User: What surface of the target does this nanobody cover?

Reply: The target is an XRE family transcriptional regulator from Bacillaceae. The nanobody covers its leucine-rich N-terminal stretch and the adjoining helical face, where hydrophobic patches lie among charged side chains. All structures and outcomes here are computed, and none comes from an experiment.

User: These are the sequences, each numbered sequentially rather than by an antibody scheme.

Target: MRELNLDDLLELADEEDKLLNKKLKISKIIYETMKERNLSMKKVADQIEGIGSANISRIVHGENYKINALLKVLELLDLELEVVSKKVEK

Starting nanobody: QVQLVESGGGLVQAGGSLRLSCAASGFYFLSYNAAWYRQAPGKEREWVAAISNIGNRTRYADSVKGRFTISRDNAKNTVYLQMNSLKPEDTAVYYCNVRELGDNDGYTDYWGQGTQVTVSA

Predicted starting complex, target first:
Amino acid sequence: MRELNLDDLLELADEEDKLLNKKLKISKIIYETMKERNLSMKKVADQIEGIGSANISRIVHGENYKINALLKVLELLDLELEVVSKKVEK
Amino acid sequence: QVQLVESGGGLVQAGGSLRLSCAASGFYFLSYNAAWYRQAPGKEREWVAAISNIGNRTRYADSVKGRFTISRDNAKNTVYLQMNSLKPEDTAVYYCNVRELGDNDGYTDYWGQGTQVTVSA
């Protein structure tokens, strides 16, 4: 028996779901990088002036956060944000 | 290490209720859709219910609709299946499954080891 595709069963996400899921792609990379380096949210926050553990939690969970907070976390983790045109083939 | 651990199965009389839990660890749970499957002895595994990564969309197999409710608590990395009005034909091993959402072809998924549910007449 062919296994069911969960995405097809659950129907396509609406626009707000799509926005959240785009943020979660970023959040996942940050989460994974923190786990690889054995960094807690507190350890990350302690290394960034003006950023608390609540800010890190919002970023990791795809909640609302300021772009400057995201960029500071990315810099600390040696991650880079790249924006590409949708017309560009991979 | 990736783990999905089901619990909450057992023996129950027809008409009774059980609540299954599936505890997830070792991966970014919030990017995964989740589902429950079941397999009775001598039968093929069948889908029971599914829930989206953020919990806002759910679907059910016709055989359980109105009796079973899938839910998830993303703060606890846990998926639930509330089973009401249980029938002997619900007897099976129940498996938790997660699959990473997005445009991938569904190759990244994980399965639990299963929990037995037995419904006596």

Each step makes swaps in the template, the best design so far. What does Y28L/L101W do?

Reply: Predicted binding is weaker. In CDR1, the binder's Y28 rests on target S27, K28 and Y31 and hydrogen-bonds to the V60 backbone. Leucine keeps the packing but has no hydroxyl for that bond. In CDR3, W101 retains the contact with target N21 and adds K25. The lost bond is a plausible cause, though neither swap is tested alone.

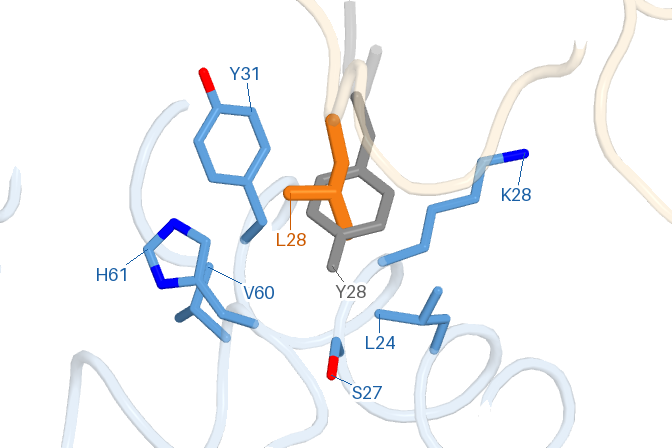
Y28L beside target S27, K28, Y31 and V60, with the old side chain gray, the new one orange and target residues blue. The close-ups each come from a single predicted structure, whose polar contacts are dashed; a bond that most other predictions lack is treated as absent in the text.

User: What about I54V in CDR2?

Reply: It scores level with the template, which stays. Isoleucine lies against target D17 and L20, while the shorter valine reaches only L20. The extra carbon seems to add little.

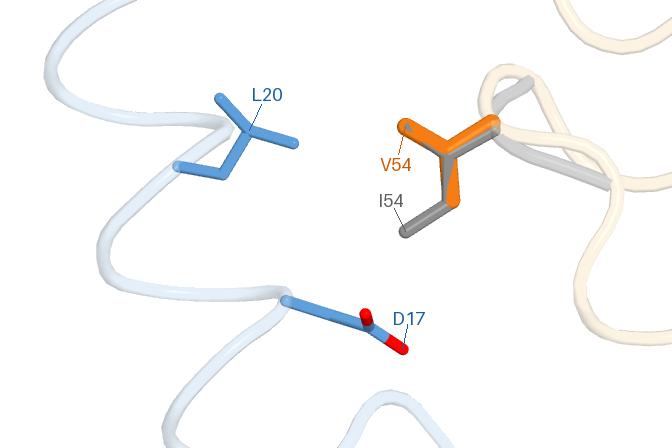
I54V with target D17 and L20.

User: And I51V/E100Y?

Reply: Predicted affinity is about the same. Binder position 51 only grazes target L10 with either residue. In CDR3, E100 gives up its salt bridge to target K28, and tyrosine lies against that lysine instead, perhaps making up the difference.

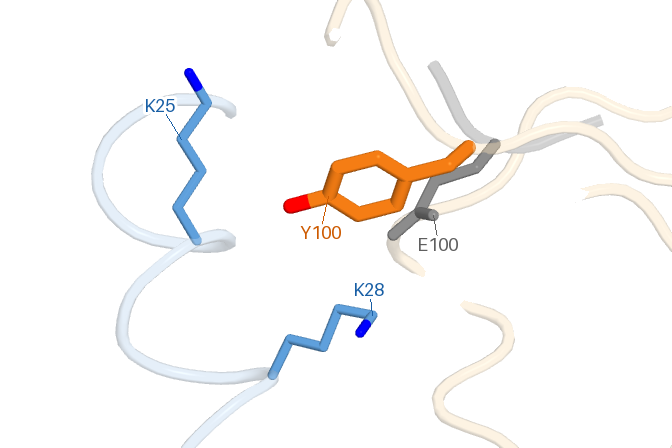
E100Y with target K25 and K28.

User: How does R59G/G102L fare?

Reply: It is a comparable predicted binder. Glycine removes the CDR2 arginine's packing on target L10 and its salt bridge to E11, while L102 finds no lasting partner. Binder R99 also loses its hydrogen bond to the target L4 backbone. These contacts appear dispensable.

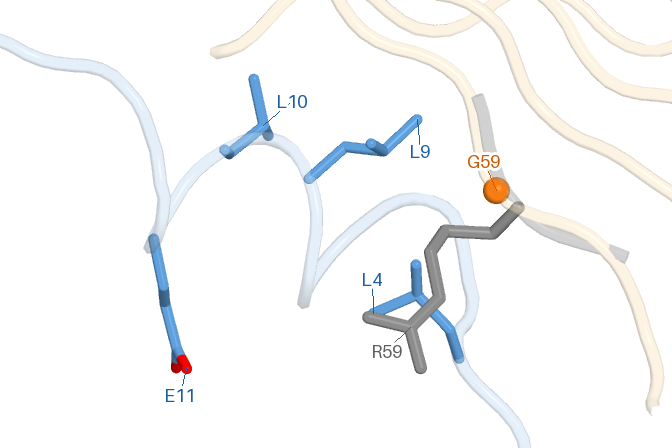
R59G with target L4, L9, L10 and E11.

User: What happens with F27S/N97R?

Reply: The pair scores below the template. Binder position 27 only brushes target Y31 before and after, and R97 sits loosely by target E3, L4 and L6. Binder R99 gains a salt bridge to D7, but both R99 and W47 lose their hold on target L4. Crowding there, or loss of a phenylalanine supporting CDR1, could be responsible.

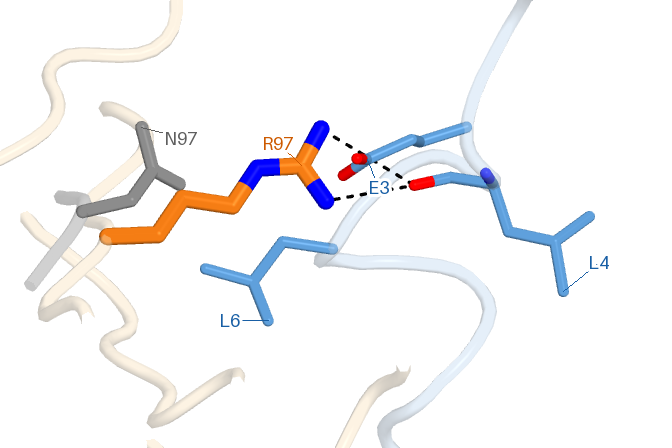
N97R with target E3, L4 and L6.

User: What does Y28D do?

Reply: It is predicted to destabilize the complex severely. No reliable binding arrangement emerges, so new contacts can't be read. Aspartate probably lacks both the broad ring that covers target S27, K28 and Y31 and the reach to bond with V60.

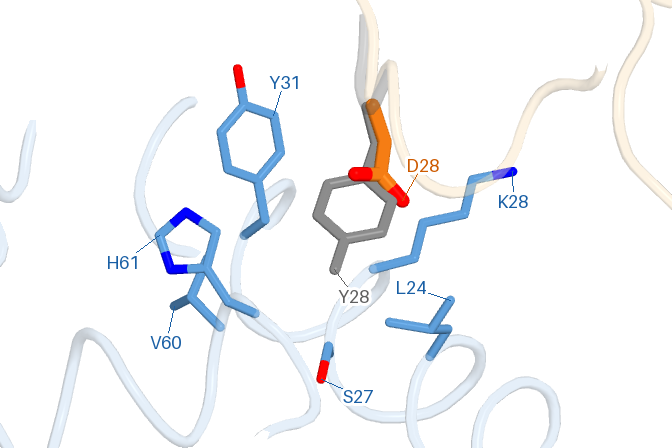
Y28D laid onto the template's pose, with target S27, K28, Y31 and V60.

User: How about R59E/N97S?

Reply: Predicted binding hardly changes. Binder E59 lies on target L9 and L10, although its negative charge now sits near target E11. S97 drops a faint contact with L6, and binder N104 gains a hydrogen bond to target N5. Tolerance of a reversed charge again suggests that the E11 salt bridge matters little.

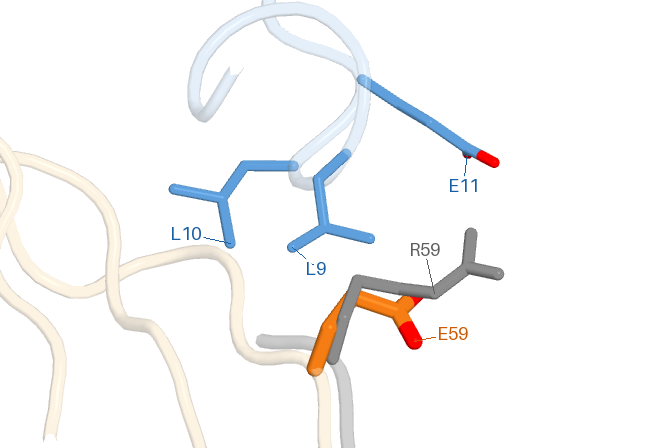
R59E with target L9, L10 and E11.

User: And A34W/E100Y?

Reply: Predicted affinity is far lower, and the nanobody has no dependable placement. Since E100Y was tolerated alongside I51V, suspicion falls on A34W. That CDR1 alanine scarcely meets target L6 and may face into the nanobody, where tryptophan would be hard to fit.

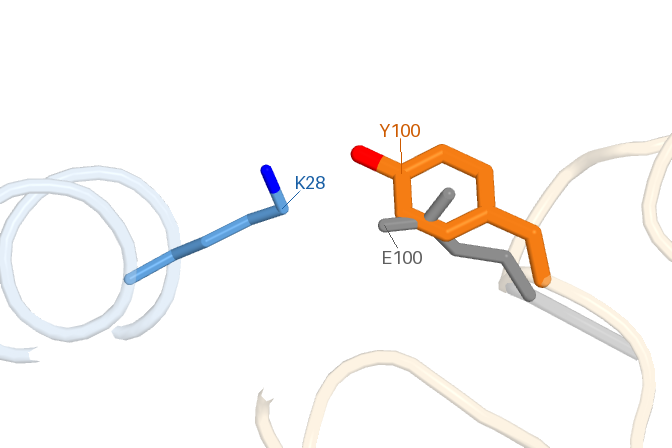
E100Y with target K28.

User: What comes of I51F/N53T in CDR2?

Reply: This is a much poorer predicted binder, with no trustworthy model of the complex. In the template, N53 hydrogen-bonds to target N21 and I51 skims L10. Threonine may be too short for that bond, or phenylalanine may distort the loop's base; the two effects can't be separated.

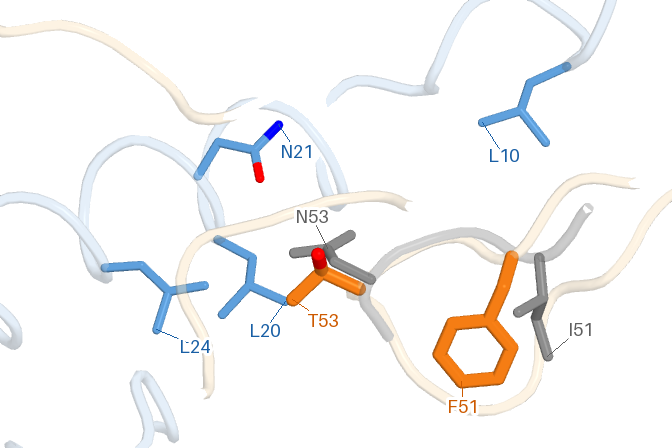
I51F/N53T with target L10, L20, N21 and L24.

User: What about A34Y/R57M?

Reply: It scores far below the template, and its placement is unresolved. In CDR2, R57 lies over target L10 and A13 and forms a salt bridge with D17, which methionine cannot do. A large ring also replaces binder A34 again, so either swap could be the cause.

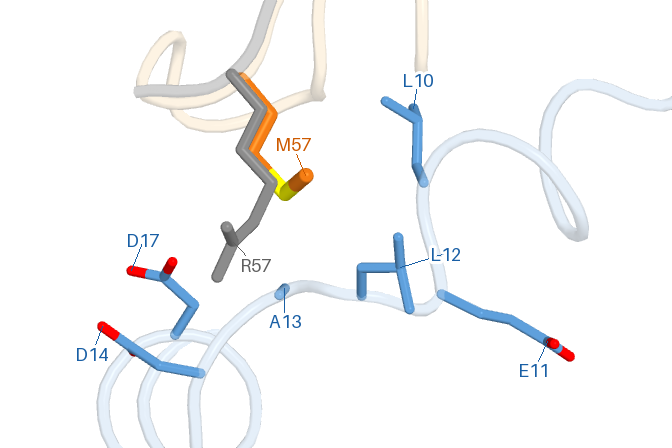
R57M with target L10, A13, D17 and their neighbors.

User: How does Y28S/G102R do?

Reply: Predicted binding is much weaker, without a credible pose. Serine removes the binder's ring from target S27, K28 and Y31, consistent with the other swaps at 28. Arginine in place of the CDR3 glycine near target D7 may contribute too.

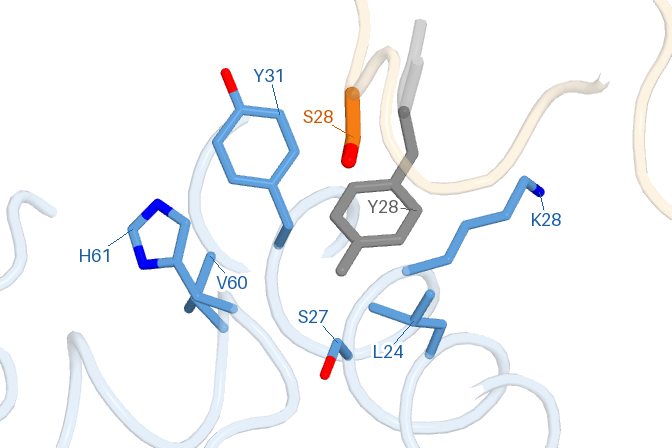
Y28S with target S27, K28, Y31 and V60.

User: And I51V alone?

Reply: It scores about even with the template. Valine remains at the fringe of target L10, while binder R59 picks up L9 and W47 lets go of L4. This suggests that E100Y was also roughly neutral in their earlier pairing.

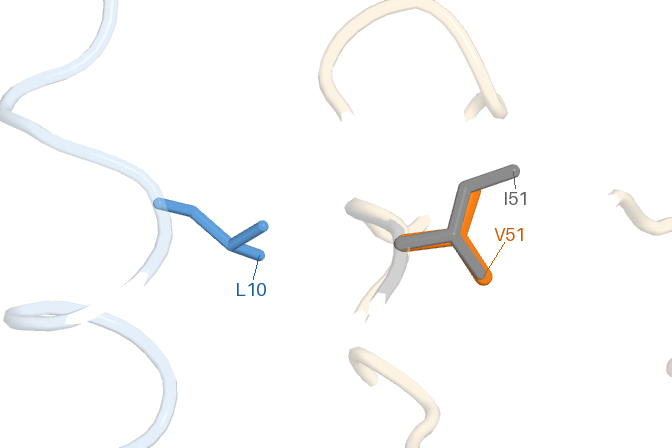
I51V with target L10.

User: What does S52M do in CDR2?

Reply: Predicted affinity stays much the same. Serine hardly reaches target L10, whereas methionine settles on A13 and D17. Binder R57 gains a bond to the target L12 backbone, but N33 loses its D7 hydrogen bond and L10 packing. Gains and losses may cancel.

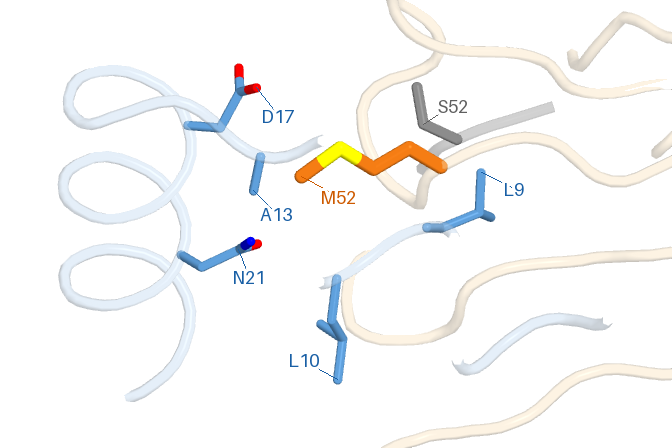
S52M with target L9, L10, A13, D17 and N21.

User: And S52L?

Reply: Predicted binding is likewise unchanged. Leucine meets target L9 and A13, and binder R57 and R59 engage L12. N33 loses the same contacts, and binder A35 leaves target L6. Bulk here seems to rearrange the interface without improving it.

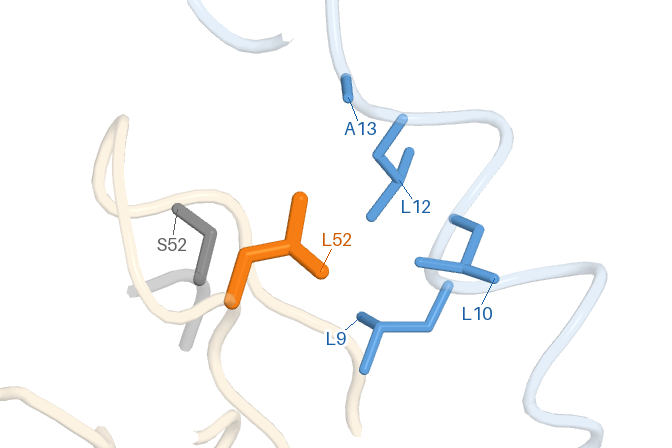
S52L with target L9, L10, L12 and A13.

User: What about S31T/N56T?

Reply: The pair scores above the template and replaces it. In CDR1, S31 only skirted target K28, while threonine, with its extra methyl, rests on L24. In CDR2, T56 preserves the hydrogen bond to target D17. Binder N104 gains a bond to N5, and R99 loses its bond to the L4 backbone. The hydrophobic contact may explain the gain, but neither swap is isolated.

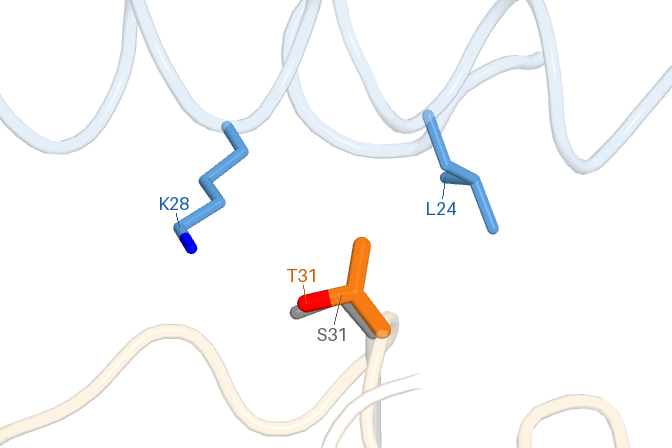
S31T with target L24 and K28.

User: What does R99Q do on that template?

Reply: It is predicted to stabilize the complex further, and is carried forward. Here the CDR3 arginine has only glancing contact with target residues E3 through L6. Glutamine packs against R2 and L6 and hydrogen-bonds to R2 and the backbones of L4 and L6. Binder D103 and D109 also bond to R2, though N104 releases N5. A neutral amide, able to donate and accept hydrogen bonds, probably suits this exposed backbone and avoids repelling R2.

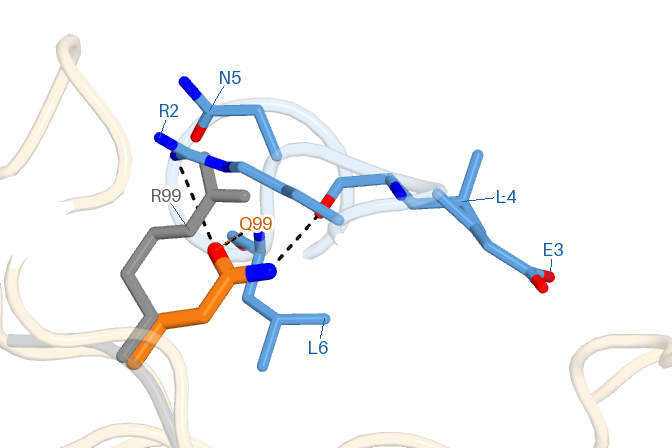
R99Q with target R2, E3, L4, N5 and L6.

User: Which design is best overall?

Reply: The one carrying S31T/N56T/R99Q. Its predicted affinity is far higher than the start's, though the modelled interface is only moderately confident.

Final nanobody: QVQLVESGGGLVQAGGSLRLSCAASGFYFLTYNAAWYRQAPGKEREWVAAISNIGTRTRYADSVKGRFTISRDNAKNTVYLQMNSLKPEDTAVYYCNVQELGDNDGYTDYWGQGTQVTVSA

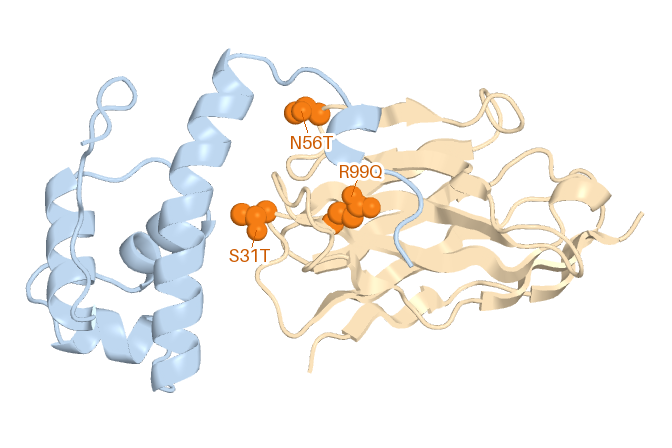
The final complex, with the target pale blue, the binder pale orange and the changed side chains as orange spheres.

User: So what does this target want from a binder?

Reply: The predictions favor tyrosine at binder position 28, covering target S27, K28 and Y31 and bonding to the V60 backbone. They favor glutamine at 99 for the target's N-terminal stretch, and threonines at 31 and 56, as a pair, against L24 and D17. Binder L30, A35, W47 and A50 cover target leucines, and N33 bonds to D7, although these positions are untested.

Binder N53 and R57 are safest kept, with the caveat that each was changed only alongside another swap. The salt bridges from 59 and 100 look optional, valine serves at 51 or 54, and bulk at 52 brings no predicted gain. The predictions argue against replacing Y28 and, less certainly, against large rings at 34 or 51 and the F27S/N97R pair.